# Reshaping a minibinder against a Treponema UPF0033 protein

The binder covered a mostly helical face of a UPF0033 domain-containing protein from Treponema, where a loop bearing cysteine and proline led into a hydrophobic strip edged largely by basic side chains. Every structure and binding outcome here was computed, not measured.

Target: MEDYTVDARGLSCPEPVVRTKKAFDAHQNFTVLVDNETSKENVIRFCDKMKAKTAVSADGSDWKISVSK

Starting binder, 92 residues: SNFLRNALLKFDFKNPYDILVPFVDIMSRLIRNGASLDKVEAVAEVFLEVVLRKFPEDFDEFFGLMRDFFAARPPKYHEMFERIRKKWEGRR

Modelled complex:
Amino acid sequence: MEDYTVDARGLSCPEPVVRTKKAFDAHQNFTVLVDNETSKENVIRFCDKMKAKTAVSADGSDWKISVSK
Amino acid sequence: SNFLRNALLKFDFKNPYDILVPFVDIMSRLIRNGASLDKVEAVAEVFLEVVLRKFPEDFDEFFGLMRDFFAARPPKYHEMFERIRKKWEGRR
């Protein structure tokens, strides 16, 4: 079973949200990697607006956001 | 421009994030290709007009995402966005 991952680390705001939105349109489950709190907050806000479930874990200064529709 | 504005108004966006995608794409292309600050500002304001018309309840959220976009760019874009903020203050 393949997992889809959006690696949005190093991207300028709001590109992580744009990448997440594109993944949301194409996948039922996916993971987003971000490297700053603003991107994390924006991705979570997008997912909440779209009624998706999220699980967030920190990995050093990065965040991993698991998304399921 | 009237062409961009009309095209965006005709498209069946479901939520403001559908508008965010072309915003980032078009603005990144304009900036990369050396468009003047006046052009960048004008195009950004077309997006704000469209969002205000189609998703007024989400306008403040979209405005914040636009601020974040320009804040990640050189300081001249910060000053340009401040002009936008002042012009759009109270227009909602």
């Amino acid at each position: 079973m393949e997992d889809y991952t959006v690696d949005a680390r190093g991207l300028s705001c709001p590109e992580p949200v744009v990448r997440t939105k594109k993944a949301f349109d194409a996948h039922q489950n996916f993971t987003v990697l971000v490297d700053n709190e603003t991107s994390k907050e924006n991705v979570i806000r997008f997912c909440d607006k779209m009624k998706a479930k999220t699980a967030v874990s920190a990995d050093g200064s990065d965040w991993k956001i698991s998304v399921s529709k | 421009s009237n062409f961009l504005r009309n095209a965006l108004l005709k498209f069946d966006f479901k939520n403001p994030y559908d508008i965010l995608v072309p915003f980032v794409d078009i603005m990144s292309r304009l900036i990369r290709n050396g468009a003047s600050l006046d052009k960048v500002e004008a195009v950004a304001e077309v997006f704000l007009e469209v969002v205000l018309r189609k998703f007024p309840e989400d306008f403040d959220e979209f405005f914040g995402l636009m601020r974040d976009f320009f804040a990640a760019r050189p300081p001249k874009y910060h000053e340009m966005f401040e002009r936008i903020r002042k012009k759009w203050e109270g227009r909602r």

From binder helix 2, Y17, L20 and V24 covered the strip formed by target P14, V17, V18 and F46, while D18 paired with target K21. From helix 4, L65, D68 and F69 met the loop at target C13 and P14, and D58 and E61 reached target K49 and R45, respectively. Each variant was made from the working design, the best so far, and compared with it.

## N15L and Y17D

The N15L/Y17D variant was predicted to bind far worse. Binder loop residue N15 had touched target M50, and Y17 had lain against target V17, F46 and K49. No reliable pose remained, plausibly because a short carboxylate cannot replace a ring on a hydrophobic surface.

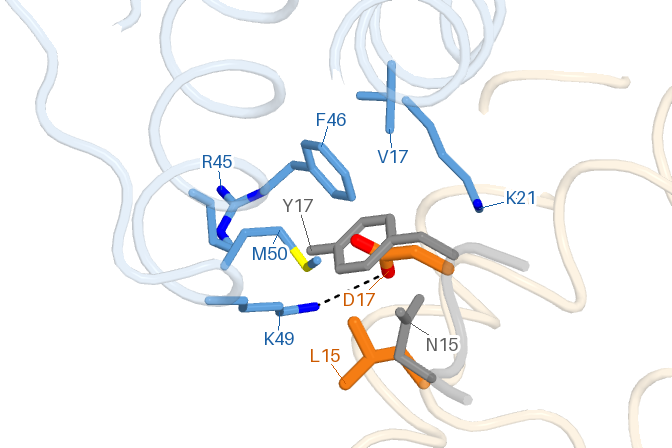
Y17D and N15L, old side chains gray and new ones orange, with target V17, F46, K49 and M50 in blue. These views use one predicted model apiece and draw its polar contacts as dashes; the text counts only contacts that most of the models share.

## N15Y and D58T

Relative to the working design, N15Y with D58T greatly weakened the modelled association. One swap added bulk beside target M50, and the other removed the charge paired with target K49. Either could explain why the binder no longer docked convincingly.

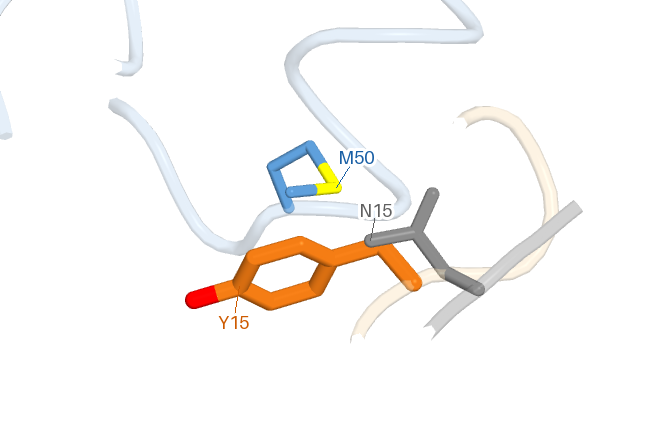
N15Y beside target M50.

## Y17N and V21Q

With Y17N and V21Q, the predicted association deteriorated sharply. Binder V21 had rested on target K21, near the tyrosine's patch. Polar amides at both helix 2 positions probably cost nonpolar packing, though the pose was too uncertain to show it.

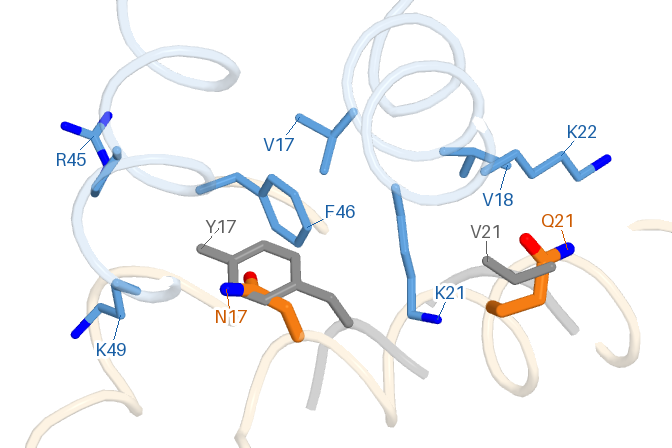
Y17N and V21Q with target V17, K21, F46 and K49.

## K14G and G90A

Versus the working design, the K14G/G90A variant was predicted to be about as good a binder. Neither loop position held a steady target contact before or after, and the swaps were not kept.

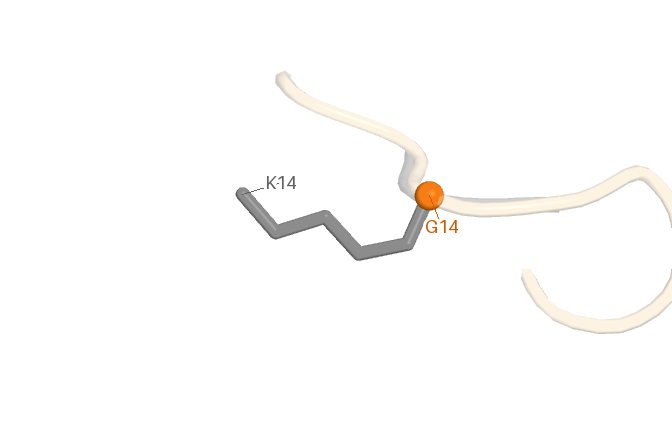
K14G, with no target residue near enough to draw.

## L20K and V21M

Next came L20K with V21M. The computed affinity fell steeply, and no clear pose emerged. Binder L20 had sat among target P14, V17 and V18, where burying a lysine charge would likely be costly. The methionine near target K21 may also have contributed.

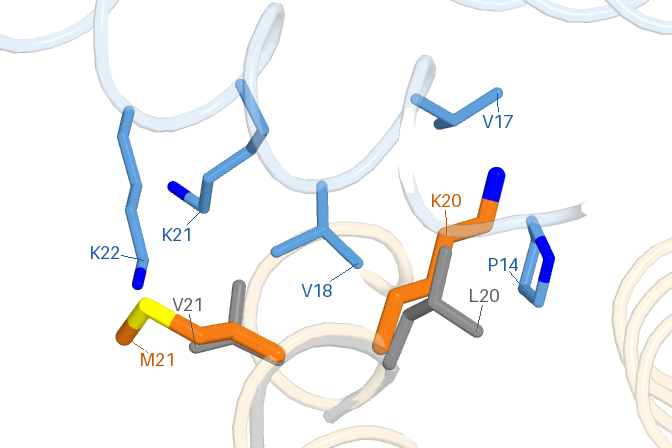
L20K and V21M laid onto the earlier pose, with target P14, V17, V18 and K21.

## D18T and L65K

My read on the prediction for D18T with L65K was a large loss in affinity. Threonine could not keep the salt bridge to target K21, and lysine put a charge where leucine had covered target P14. Both made the binder more positive against a basic face, which may explain its unsettled placement.

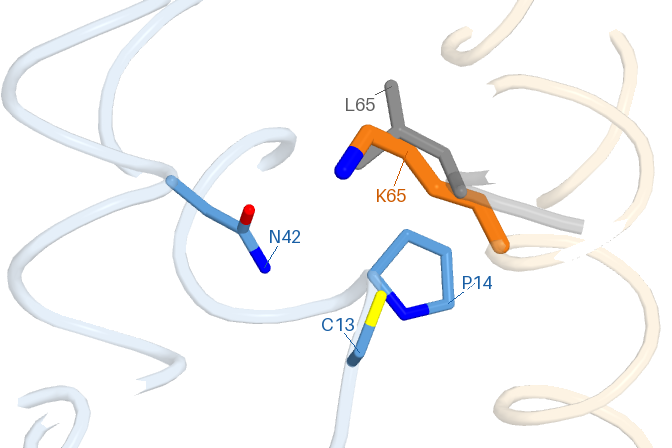
L65K with target C13, P14 and N42.

## Y17I and R73F

The Y17I/R73F variant bound far worse in the prediction, with no dependable pose. Binder loop residue R73 had only grazed target C13. I suspect that isoleucine lacked the ring's reach across target V17, F46 and K49, but the swaps were not separated.

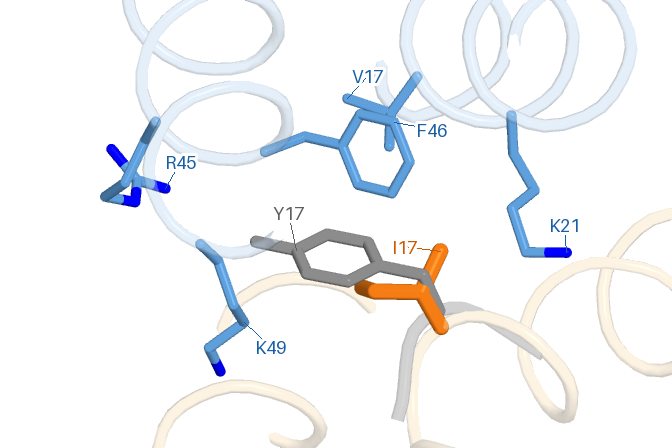
Y17I with target V17, F46 and K49.

## N15I and V24W

Relative to the working design, N15I with V24W severely weakened the computed association. Binder V24 had fitted against target P14 and V18, perhaps leaving no room for tryptophan. With the new pose undefined, the branched isoleucine near target M50 was also a suspect.

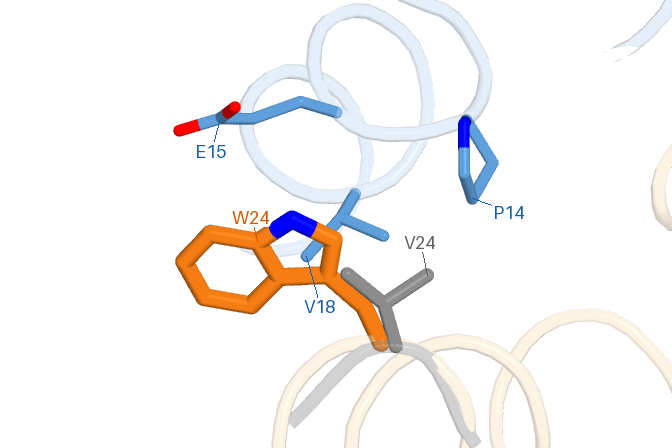
V24W with target P14, E15 and V18.

## Y17Q and D18W

With Y17Q and D18W, the modelled association deteriorated badly. Helix 2 gave up both its ring against target F46 and its acid opposite target K21. The binder found no definite position, so the new indole apparently could not compensate.

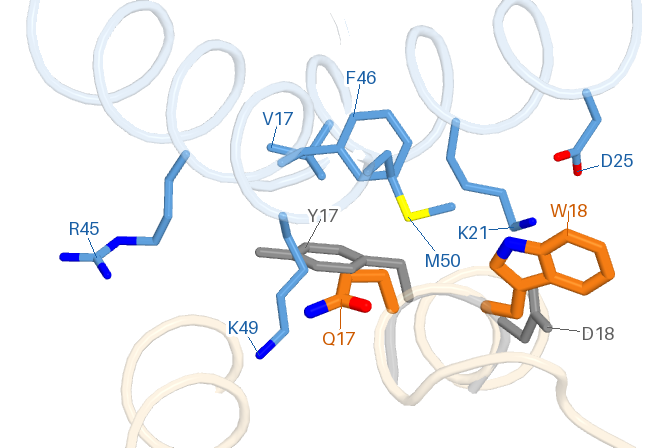
Y17Q and D18W laid onto the earlier pose, with target V17, K21, D25 and F46.

## D25E and R29E

The D25E/R29E variant was computed to bind about as well as the working design. On helix 2, the longer E25 reached target K22 in a salt bridge, while position 29 stayed out of contact. Binder Y17 also gained target K21. These additions brought no evident benefit, and the swaps were dropped.

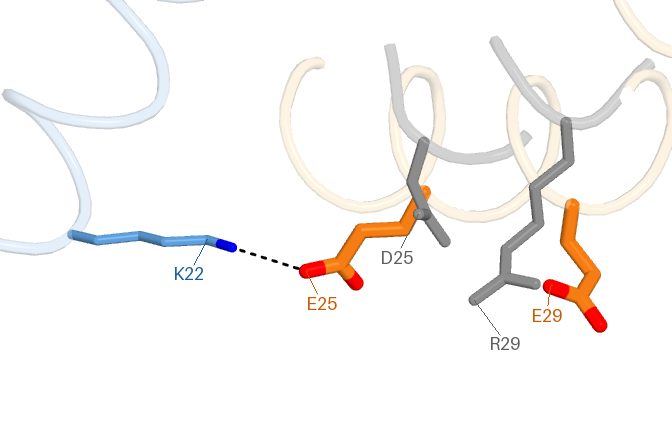
D25E and R29E with target K22.

## N15L and Y17S

Then came N15L with Y17S. Predicted affinity was much lower, and the pose was unresolved. Leucine again replaced the asparagine beside target M50, while serine was probably too small and polar to cover target V17 and F46.

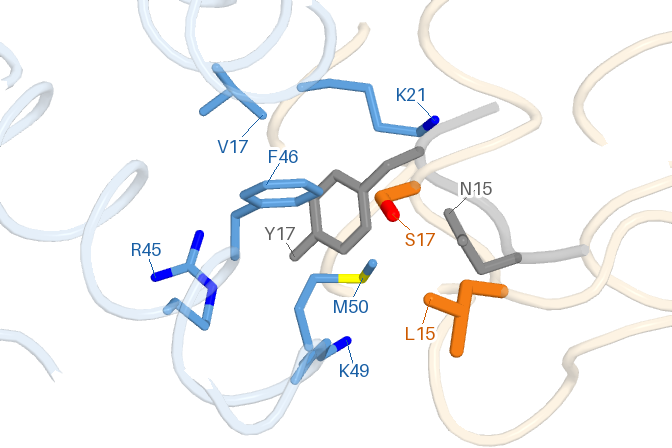
Y17S and N15L with target V17, F46, K49 and M50.

## L65F and K87R

My read on L65F with K87R was a large gain in predicted affinity. Where leucine had touched only target P14, F65 spanned C13, P14 and V17, suggesting that the ring filled this corner better. Position 87, on helix 5, made no steady contact either way.

Elsewhere, binder E61 formed salt bridges with target R45 and K49, and Y17 gained target K21, while L20 lost target V17 and V24 lost target P14. Both swaps entered the working design.

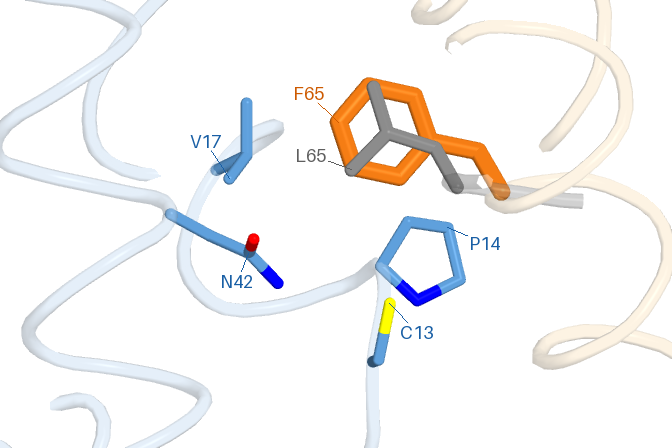
L65F with target C13, P14, V17 and N42.

## P22I and P75R

The P22I/P75R variant was predicted to bind better. Neither position steadily touched the target before or after, so contacts did not explain it. Replacing prolines may have steadied helices 2 and 5. Both swaps were carried forward.

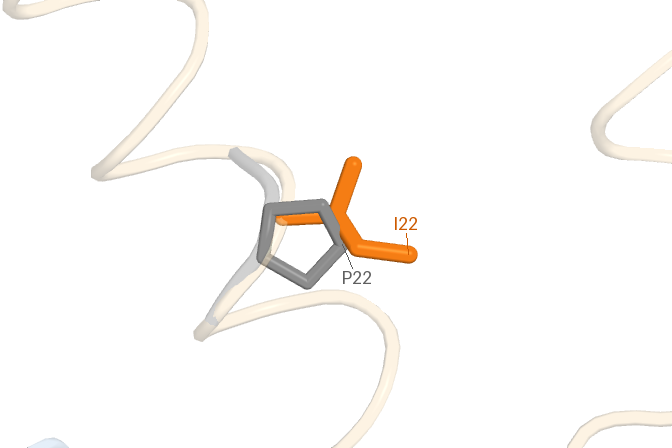
P22I, with no target residue near enough to draw.

## F65D and R75P

Relative to the new working design, F65D with R75P weakened the predicted association. F65 had by then covered target C13, P14, V17 and N42, whereas aspartate kept only P14. A new salt bridge from binder D25 to target K22 apparently could not offset the lost packing, the restored proline, or both.

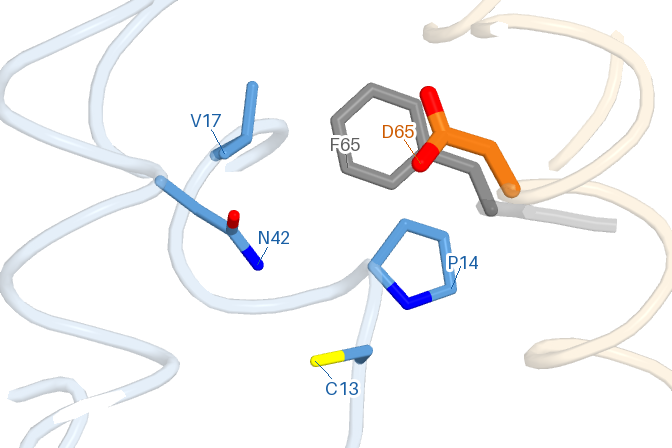
F65D with target C13, P14, V17 and N42.

## N15S and R87K

With N15S and R87K, the modelled association seemed to hold. Serine merely brushed target K21 and M50, and position 87 remained out of contact. Neither snug packing on M50 nor arginine at 87 looked essential, and the working design stood.

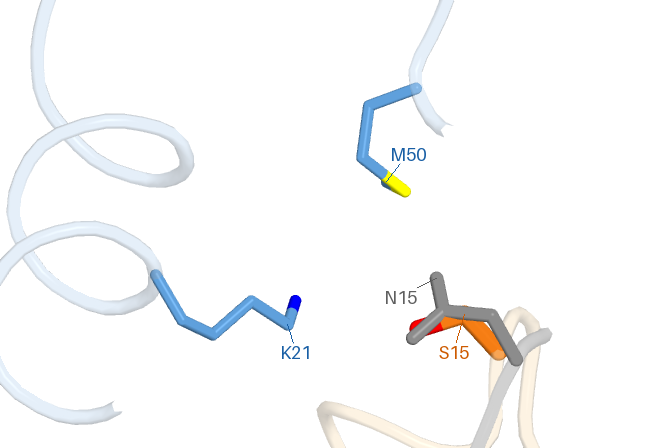
N15S with target K21 and M50.

## D18K and F69N

Versus the working design, the D18K/F69N variant was predicted to be much the weaker binder. Lysine turned the attraction to target K21 into likely repulsion, and asparagine removed a ring from target P14. No trustworthy pose survived to tell these effects apart.

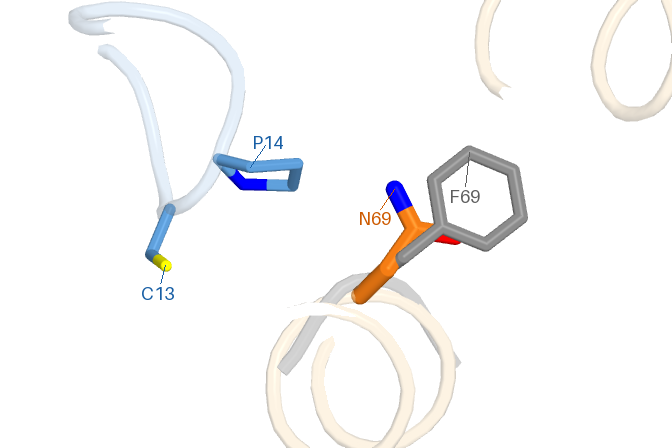
F69N laid onto the earlier pose, with target C13 and P14.

## D18Q and D68L

D18Q was paired with D68L, and the computed affinity dropped a long way. Glutamine only skimmed target K21, losing the salt bridge, while leucine kept the contact with target C13. That hinted at the bridge, although removing the acid at binder position 68 may also have mattered.

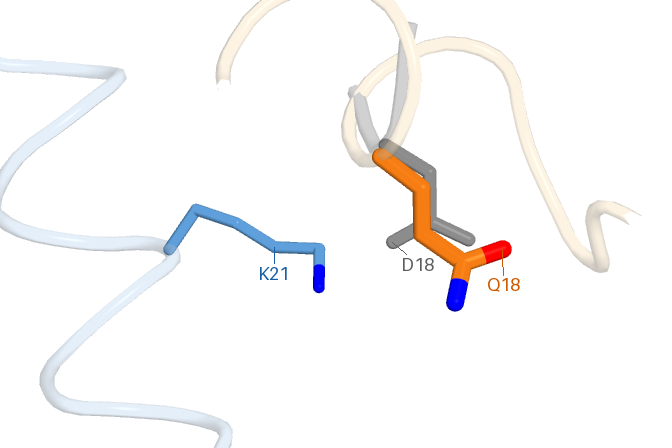
D18Q beside target K21.

## N15S and A42E

My read on N15S with A42E was no real difference in predicted affinity. Serine let go of target M50 and lightly touched K21, while position 42 on helix 3 made no steady contact. Neither swap was kept.

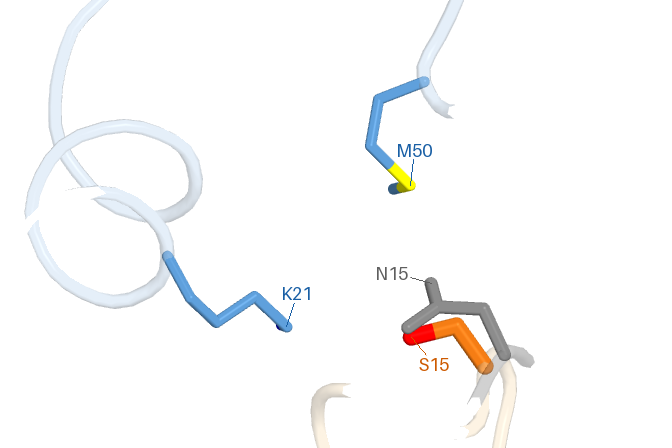
N15S near target K21 and M50.

## The design with P22I, L65F, P75R and K87R

The best design carried these four swaps and was predicted to bind far better than the start, with a confidently modelled interface.

Final binder: SNFLRNALLKFDFKNPYDILVIFVDIMSRLIRNGASLDKVEAVAEVFLEVVLRKFPEDFDEFFGFMRDFFAARPRKYHEMFERIRKRWEGRR

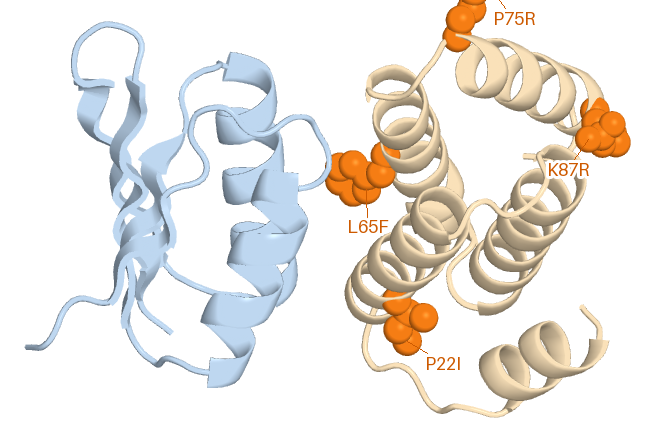
The final complex, target pale blue and binder pale orange, with side chains changed from the start as orange spheres.

## What this target wants

The predictions favored a hydrophobic center with an aromatic ring at each end: binder F65 over target C13, P14, V17 and N42, and Y17 over target V17, K21, F46 and K49. Nonpolar L20, V21, V24 and F69 completed the cover. Around it they favored acids facing the basic rim, with binder D18 against target K21, D58 against K49, and E61 against R45 and K49.

Every variant that replaced binder Y17 or D18 fared far worse. The predictions also disfavored variants with a charge at 20 or 65, tryptophan at 24, threonine at 58 or asparagine at 69. Position 15 tolerated serine, and removing two helical prolines together helped without adding contacts at those sites. Since all swaps came in pairs, each single-position preference remains an inference.